The target is a type I site-specific deoxyribonuclease from an unclassified Thermococcus, possibly one domain of it: MWGTLRIPVSRELLETIEYTKKISTRISNEEATKQHLILPLLQVLGWDINNPDEVYPEATSSNGQRPDYVLKVNYRPVAFLEAKNAKSKIFRGNKVILRHARQLLGYCFEEGVALGILTNGIQWALLKTFEPWKKIEDRVLVAVDLRVQDIEEAAERLVWFSRRSIRTYYSSGIQIPKEYSEISRTPRKYQPRGLL

The starting design is a 91-residue minibinder: MTSLERLAELRAELKRSYRRHQAQADATIDEFEASGRELSDEEVEELSAAVGRVDDRFAQEKVRLADQIKAQEAKIDAETGGRVDLYPLFP

Predicted complex (target, then binder):
Amino acid sequence: MWGTLRIPVSRELLETIEYTKKISTRISNEEATKQHLILPLLQVLGWDINNPDEVYPEATSSNGQRPDYVLKVNYRPVAFLEAKNAKSKIFRGNKVILRHARQLLGYCFEEGVALGILTNGIQWALLKTFEPWKKIEDRVLVAVDLRVQDIEEAAERLVWFSRRSIRTYYSSGIQIPKEYSEISRTPRKYQPRGLL
Amino acid sequence: MTSLERLAELRAELKRSYRRHQAQADATIDEFEASGRELSDEEVEELSAAVGRVDDRFAQEKVRLADQIKAQEAKIDAETGGRVDLYPLFP
């Protein structure tokens, strides 16, 4: 793994994760989830949540065609973020909930945006929008669950949602560790092969 | 038609294909989620397999269109010396 870009985990990120876990038990609707769980984490991940040229909240329409936030770099959309309330899972075990993932990637696909973020503030998924030869499960680049992963592991994974990481994804071939695609670290040597 | 107009038409065709695909996937998901209960691990695997079969029905059309879009983006890139930002879906 020599030459892999490492993005340091800040003390502020660790503190924000702990606070997020603490208050999440008191959060039960989507607007409270966005305000108190999602936006604070985006802030410490380097997104200026007060700047509409970096984090743009979309209006809900009867068409249902807009994400909750558009993340921008240099005035250009680089990721769409779809929020669910803190009580709604986005993962069931190691599998992203297909309805939520497909809704988000539909938004991304319609607008030509290569990355999607699906989150309830506690679980986070970074998704690649278009790989028609892969199932949705194989398009999850990073999976986070603040209630399952210890704080250091969660923070190392959350760094890939940072403004710096997403900008770098578009400009280079930086590779995310493959084990980050699943909530549970399942060693590959234990996955059955040839059971057919 | 211009190279940019052709790219727009190819992207629109892929969007229509995706909408048809998504409608069938949504119908499948609706069946599994009709009760409102949390799905068991077995039901999650069955849902994944069922949606995978829907995905397979659309995969060849999407691959063909994606290849055509990549080719058209490359043509425009060559024609413009890379000065037009196309926001490619496949970075």

The binder lays two helices and its tail across the site. There, a target helix presents Leu98, Arg99, Arg102, Phe109 and Glu110, beside a stretch containing Phe130, Pro132 and Trp133. All structures and binding outcomes here are computed, not measured. Mutations are always in the binder, and each step is compared with the reference, the best design so far.

Step 1 makes D55Q/V63Y/L89N/F90Y. Asp55 forms a salt bridge with target Arg102, while the other three residues cover target Phe109, Gly112, Phe130, Pro132 and Trp133. The variant is predicted to bind far worse. The model cannot place it reliably, so no single mutation can be blamed.

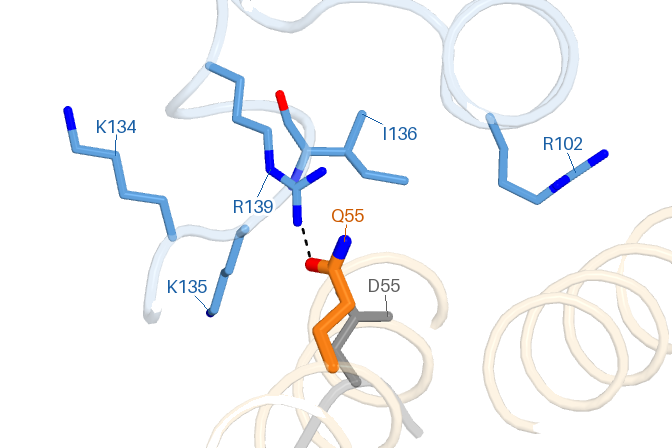
D55Q near target Arg102 and Arg139, with the old side chain gray, the new one orange and target residues blue. Throughout, dashed lines are the polar contacts of just the one model drawn; some don't hold up in repeat predictions, and the text doesn't count them.

Step 2, D26Q/D30Q, neutralizes two acids: Asp26 grazes target Arg99, and Asp30 pairs with it. This comes out far behind in the prediction. No dependable pose emerges, but losing negative charge beside an arginine is a plausible cause.

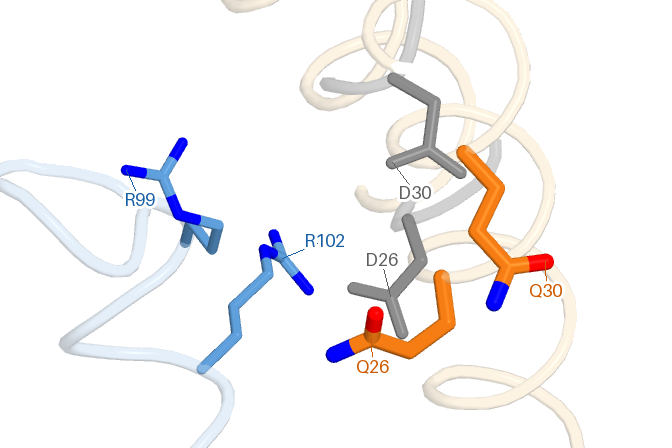
D26Q/D30Q beside target Arg99 and Arg102.

In step 3, K62F/P91I replaces a lysine lying on target Phe130 and Pro132 and a terminal proline with little contact. The pair greatly outperforms in silico and becomes the reference. Phe62 keeps the lysine's partners and adds target Phe109, while Ile91 only brushes the target. A ring probably suits this nonpolar patch better than a charge, though the two mutations are not separated.

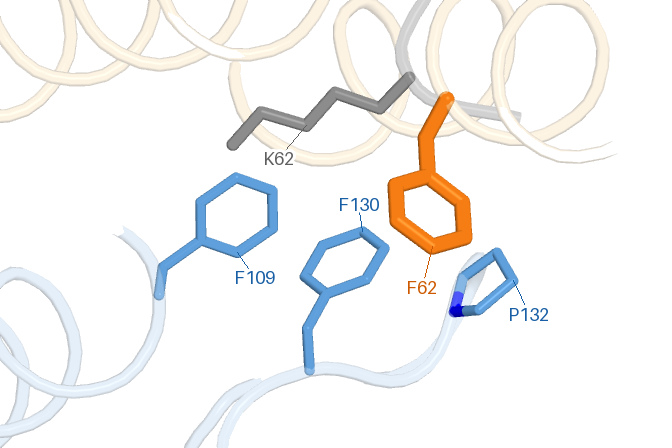
K62F with target Phe109, Phe130 and Pro132.

Step 4 tries E33Q/E38D/E45L/A59L. The glutamates pair with target Arg99, Arg92 and Lys95, respectively, and Ala59 sits against target Pro132 and Trp133. By the model, the result is much less likely to bind. The pose shifts and all three salt bridges vanish, while Leu59 gains no new partner. The lost charge pairing is the likeliest explanation.

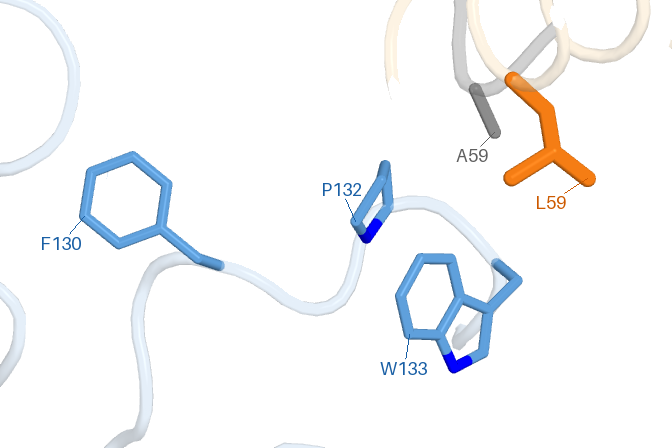
A59L with target Phe130, Pro132 and Trp133.

Step 5 is A25W/S40V/E45W/F62W. Ala25 and Ser40 lightly touch target Arg102 and Arg92, Glu45 pairs with target Lys95, and Phe62 occupies the nonpolar patch. These changes are predicted to diminish binding sharply. Trp25 reaches target Leu98, Arg102 and Ile136, but the binder moves, Trp62 misses target Phe109, and the salt bridges from positions 45 and 55 break. The added bulk may not fit the original pose.

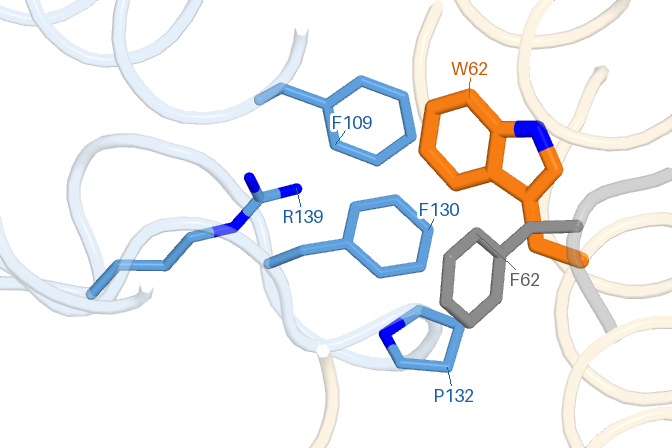
F62W with target Phe109, Phe130, Pro132 and Arg139.

Step 6 introduces H21W/D55Q/V63K/D67E. His21 and Asp67 have no lasting contacts, Asp55 pairs with target Arg102, and Val63 touches target Pro132. The variant comes out ahead in the prediction and is the new reference. In a shifted pose, Trp21 rests on target Arg102 and Ile136, Lys63 lies along target Trp133, and Glu67 stays free. Gln55 hydrogen-bonds to target Arg139 and to the backbone of target Pro132 and Lys134, as an amide that both donates and accepts can do. D55Q was also in step 1, so its value may depend on the accompanying changes.

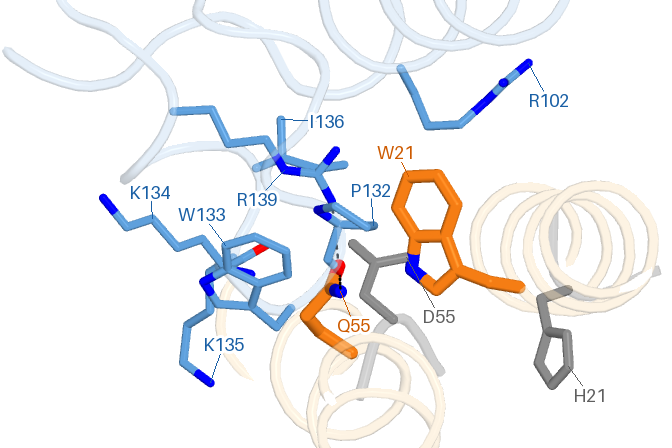
D55Q and H21W with target Arg102, Pro132 through Ile136, and Arg139.

Step 7 combines R37E/Q55N/F62L/Q68R. Arg37 and Gln68 stay clear of the target, Gln55 makes its backbone bonds, and Phe62 now sits on target Pro132 and Trp133. The design underperforms badly in silico. Its placement is too uncertain to read, but asparagine may fall short of the backbone, and leucine offers less surface than a ring.

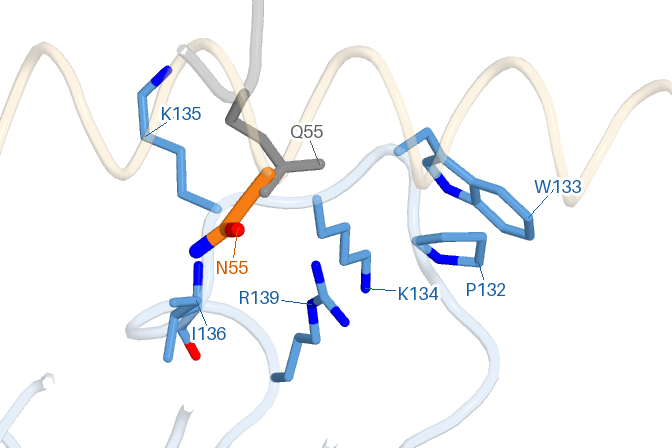
Q55N overlaid on the reference pose, near target Pro132 through Ile136 and Arg139.

Step 8 makes Q22R/L47R, where Gln22 hydrogen-bonds to target Arg102 and Leu47 skims target Leu98. Binding is predicted to be much worse. The model finds no convincing arrangement, perhaps because an already positive surface repels the added arginines.

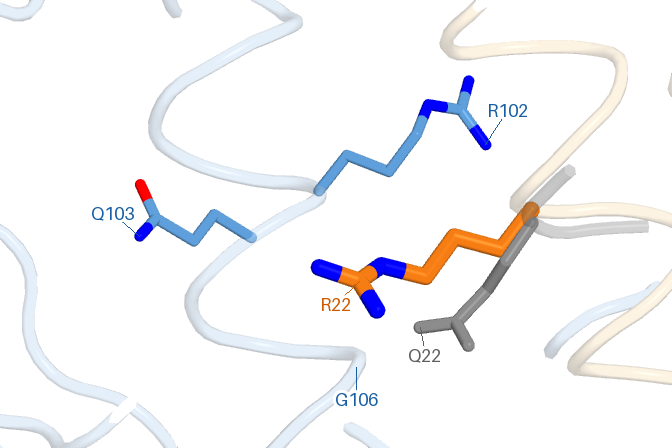
Q22R near target Arg102, Gln103 and Gly106.

Step 9 tests K15A/E45M. Lys15 touches target Phe109 and bonds to the backbone of target Glu110, and Glu45 pairs with target Lys95. The prediction is essentially level, and the reference stays. Ala15 still touches target Phe109, but both polar links are gone, suggesting that neither is essential here.

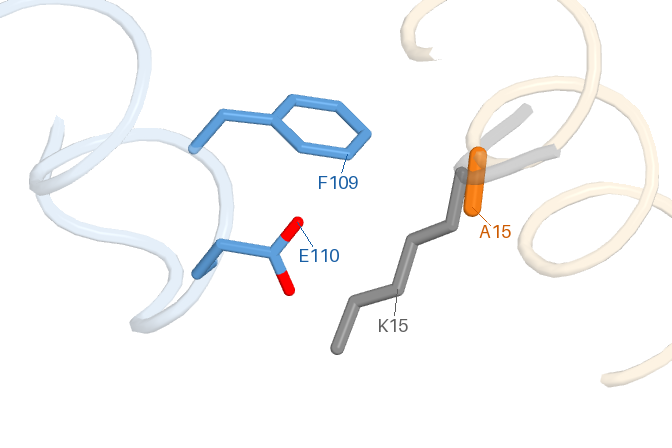
K15A beside target Phe109 and Glu110.

Step 10 brings Q22T/Q55D/A59L/A66F. Gln22 holds target Arg102, Gln55 bonds to the target's backbone, and both alanines touch target Trp133. The variant is far less likely to bind, by the model. Thr22 loses contact, Asp55 trades the backbone bonds for a salt bridge with target Arg102, and Trp21 loses its packing. Leu59 and Phe66 touch target Trp133 and Pro132, respectively, apparently without making up the difference.

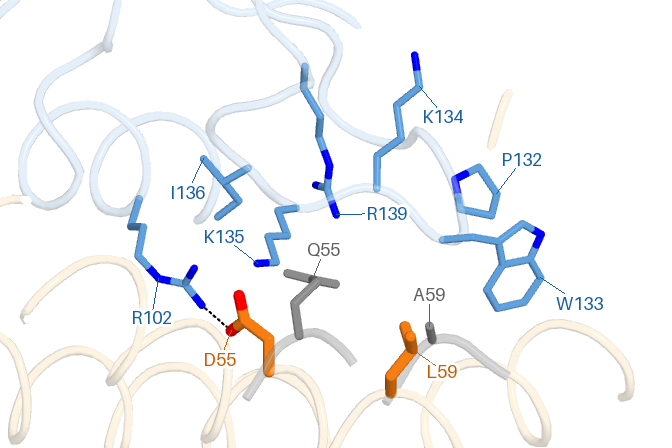
Q55D and A59L with target Arg102, Pro132 through Ile136, and Arg139.

Step 11 is Q22K/I29F/Q55N/F62W. Along with the two hydrogen-bonding glutamines and Phe62 on target Pro132 and Trp133, it replaces Ile29, which spans target Leu98, Arg99 and Arg102. It falls far behind in the prediction. Lys22 disengages, Asn55 makes only glancing contact, Phe29 misses target Arg99, and Trp62 misses target Trp133. As in step 7, the shorter amide at 55 may lack reach.

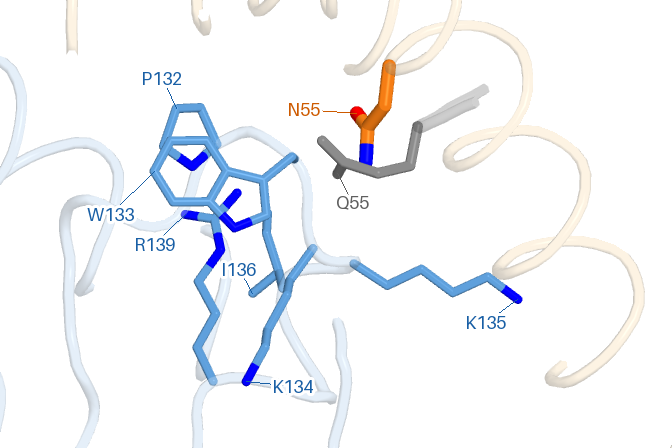
Q55N with target Pro132 through Ile136 and Arg139.

Step 12 applies I29V/E45F/D56P/L89F. Ile29 and Glu45 hold the contacts just described, Asp56 grazes target Lys135, and Leu89 touches target Phe130. The set is predicted to diminish binding greatly. No trustworthy complex results, and a proline inside the second helix is a natural suspect because it interrupts backbone hydrogen bonding.

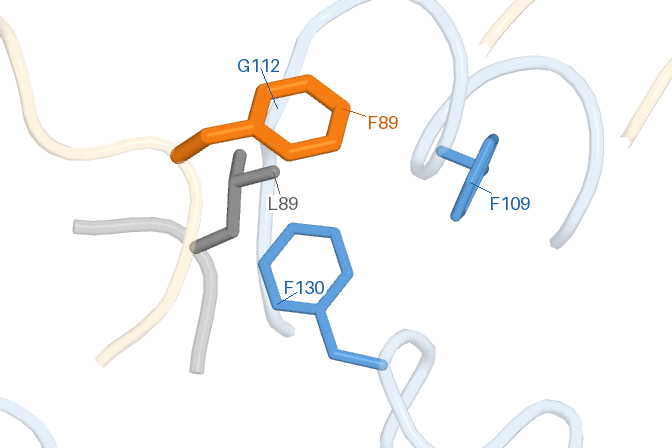
L89F near target Phe109, Gly112 and Phe130.

Step 13 makes L14Y/D77R/R83K/L89S. Leu14 and Leu89 touch target Phe109 and Phe130, respectively, while Asp77 and Arg83 have no regular partner. This design outperforms in silico and takes over as the reference. Tyr14 spans target Phe109 and Pro132, and the other new residues make no stable contact. The larger ring is a plausible contributor, though it is not tested alone.

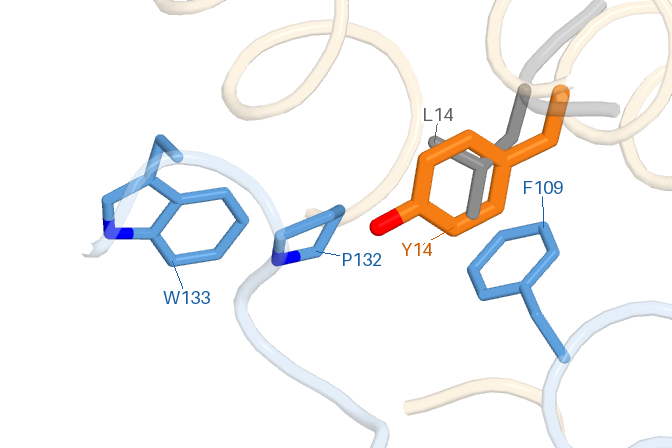
L14Y with target Phe109, Pro132 and Trp133.

Step 14, F62K/I91P, reverses step 3. Phe62 lies on target Pro132 and Trp133, and Ile91 just reaches target Phe130. The reversal is predicted to bind far worse. Pro91 settles on target Phe130 and Lys62 bonds to the backbone of target Pro132, but the lysine loses target Trp133 and approaches target Arg139. Repulsion between these charges may add to the cost of removing the ring.

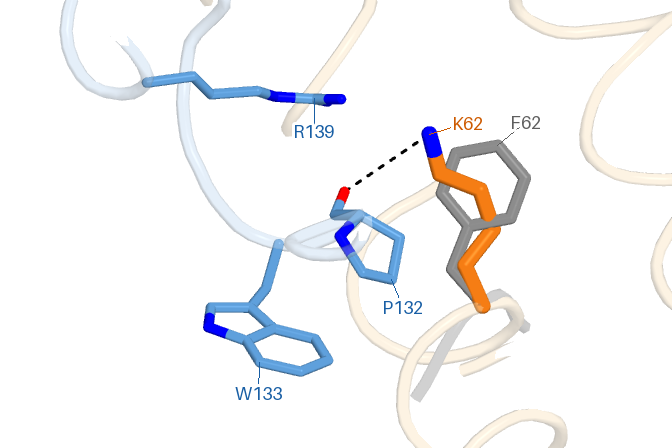
F62K with target Pro132, Trp133 and Arg139.

Step 15 uses W21H/F62K/K63V/I91P, repeating those two changes while also replacing Trp21, on target Arg102 and Ile136, and Lys63, on target Trp133. It underperforms heavily in silico. His21 loses contact, Val63 keeps it, and Lys62 again nears target Arg139. The changes shared with step 14 could explain the drop by themselves.

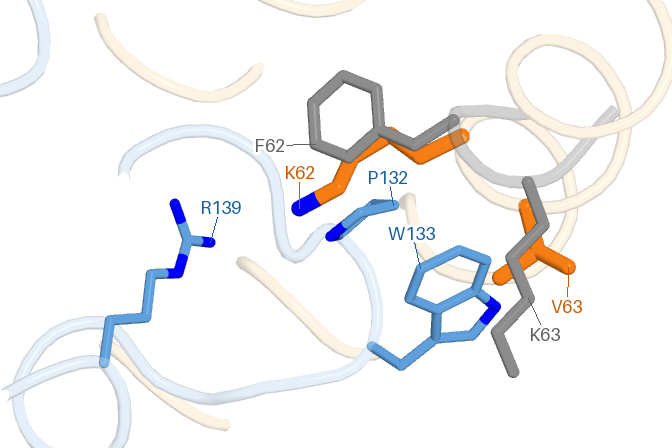
F62K and K63V with target Pro132, Trp133 and Arg139.

Step 16 tries Y14L/S48Y/K63V/Y87S. Tyr14 spans target Phe109 and Pro132, Ser48 bonds to target Glu137, Lys63 touches target Trp133, and Tyr87 engages target Arg76 and the backbone of target Pro77. The variant comes out behind in the prediction. Tyr48 gains packing on target Lys95 and Leu98, and Val63 stays in contact, but Leu14 swaps target Pro132 for Phe130 and Ser87 nearly lets go. The two lost rings may outweigh the new one.

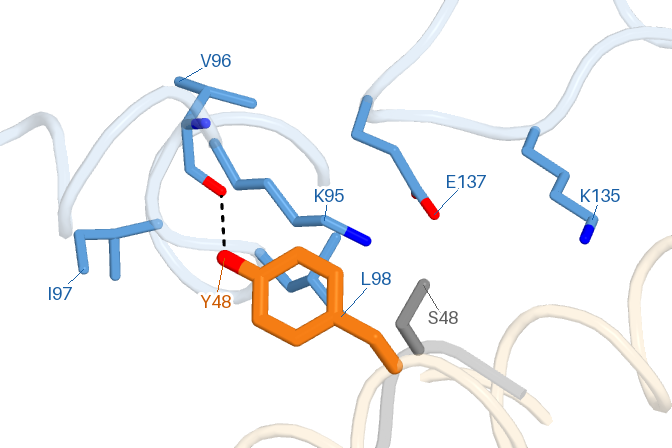
S48Y with target Lys95 through Leu98, Lys135 and Glu137.

Step 17 is W21L/Y87I, removing the rings that rest on target Arg102 and Arg76. The model rates it much less likely to bind. Leu21 touches target Pro132 instead, and Ile87 has no lasting partner. Broad aromatic faces probably suit these arginines better than branched aliphatic chains do.

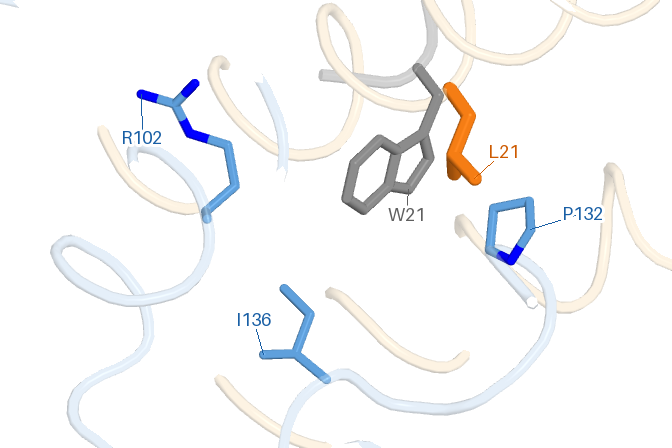
W21L with target Arg102, Pro132 and Ile136.

The best design comes from step 13 and carries the mutations of steps 3, 6 and 13. It is predicted to bind far better than the start, with a confidently modelled interface: MTSLERLAELRAEYKRSYRRWQAQADATIDEFEASGRELSDEEVEELSAAVGRVQDRFAQEFKRLAEQIKAQEAKIRAETGGKVDLYPSFI

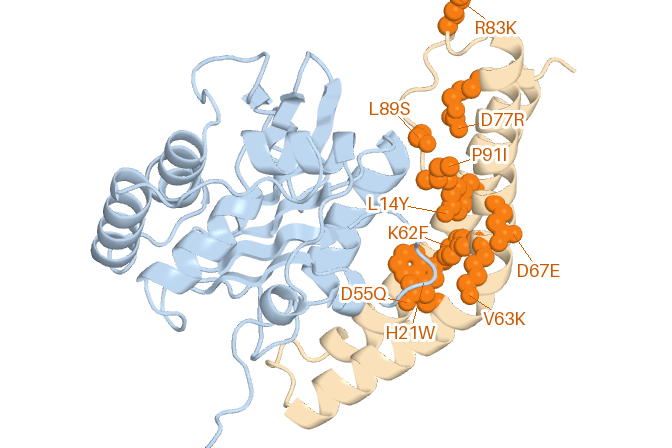
The final complex, with the target pale blue, the binder pale orange and side chains that differ from the start as orange spheres.

For this target, the predictions favor aromatic side chains on the binder: Tyr14, Tyr18 and Phe62 over the patch formed by target Phe109, Pro132 and Trp133, Trp21 against target Arg102 and Ile136, and Tyr87 against target Arg76. They also favor glutamine at binder position 22 for target Arg102 and, in the final pose, at 55 for the target's backbone. Binder acids at 26, 30, 33 and 38 complement target Arg102, Arg99 and Arg92, whereas the polar links from binder Lys15 and Glu45 look dispensable.

The predictions discourage stripping several of those acids, putting positive charge at binder positions 22 or 62, shortening Gln55, shrinking the rings at 21 and 87, and placing proline within a helix. Every step changes several residues, so each of these preferences is an inference from combinations.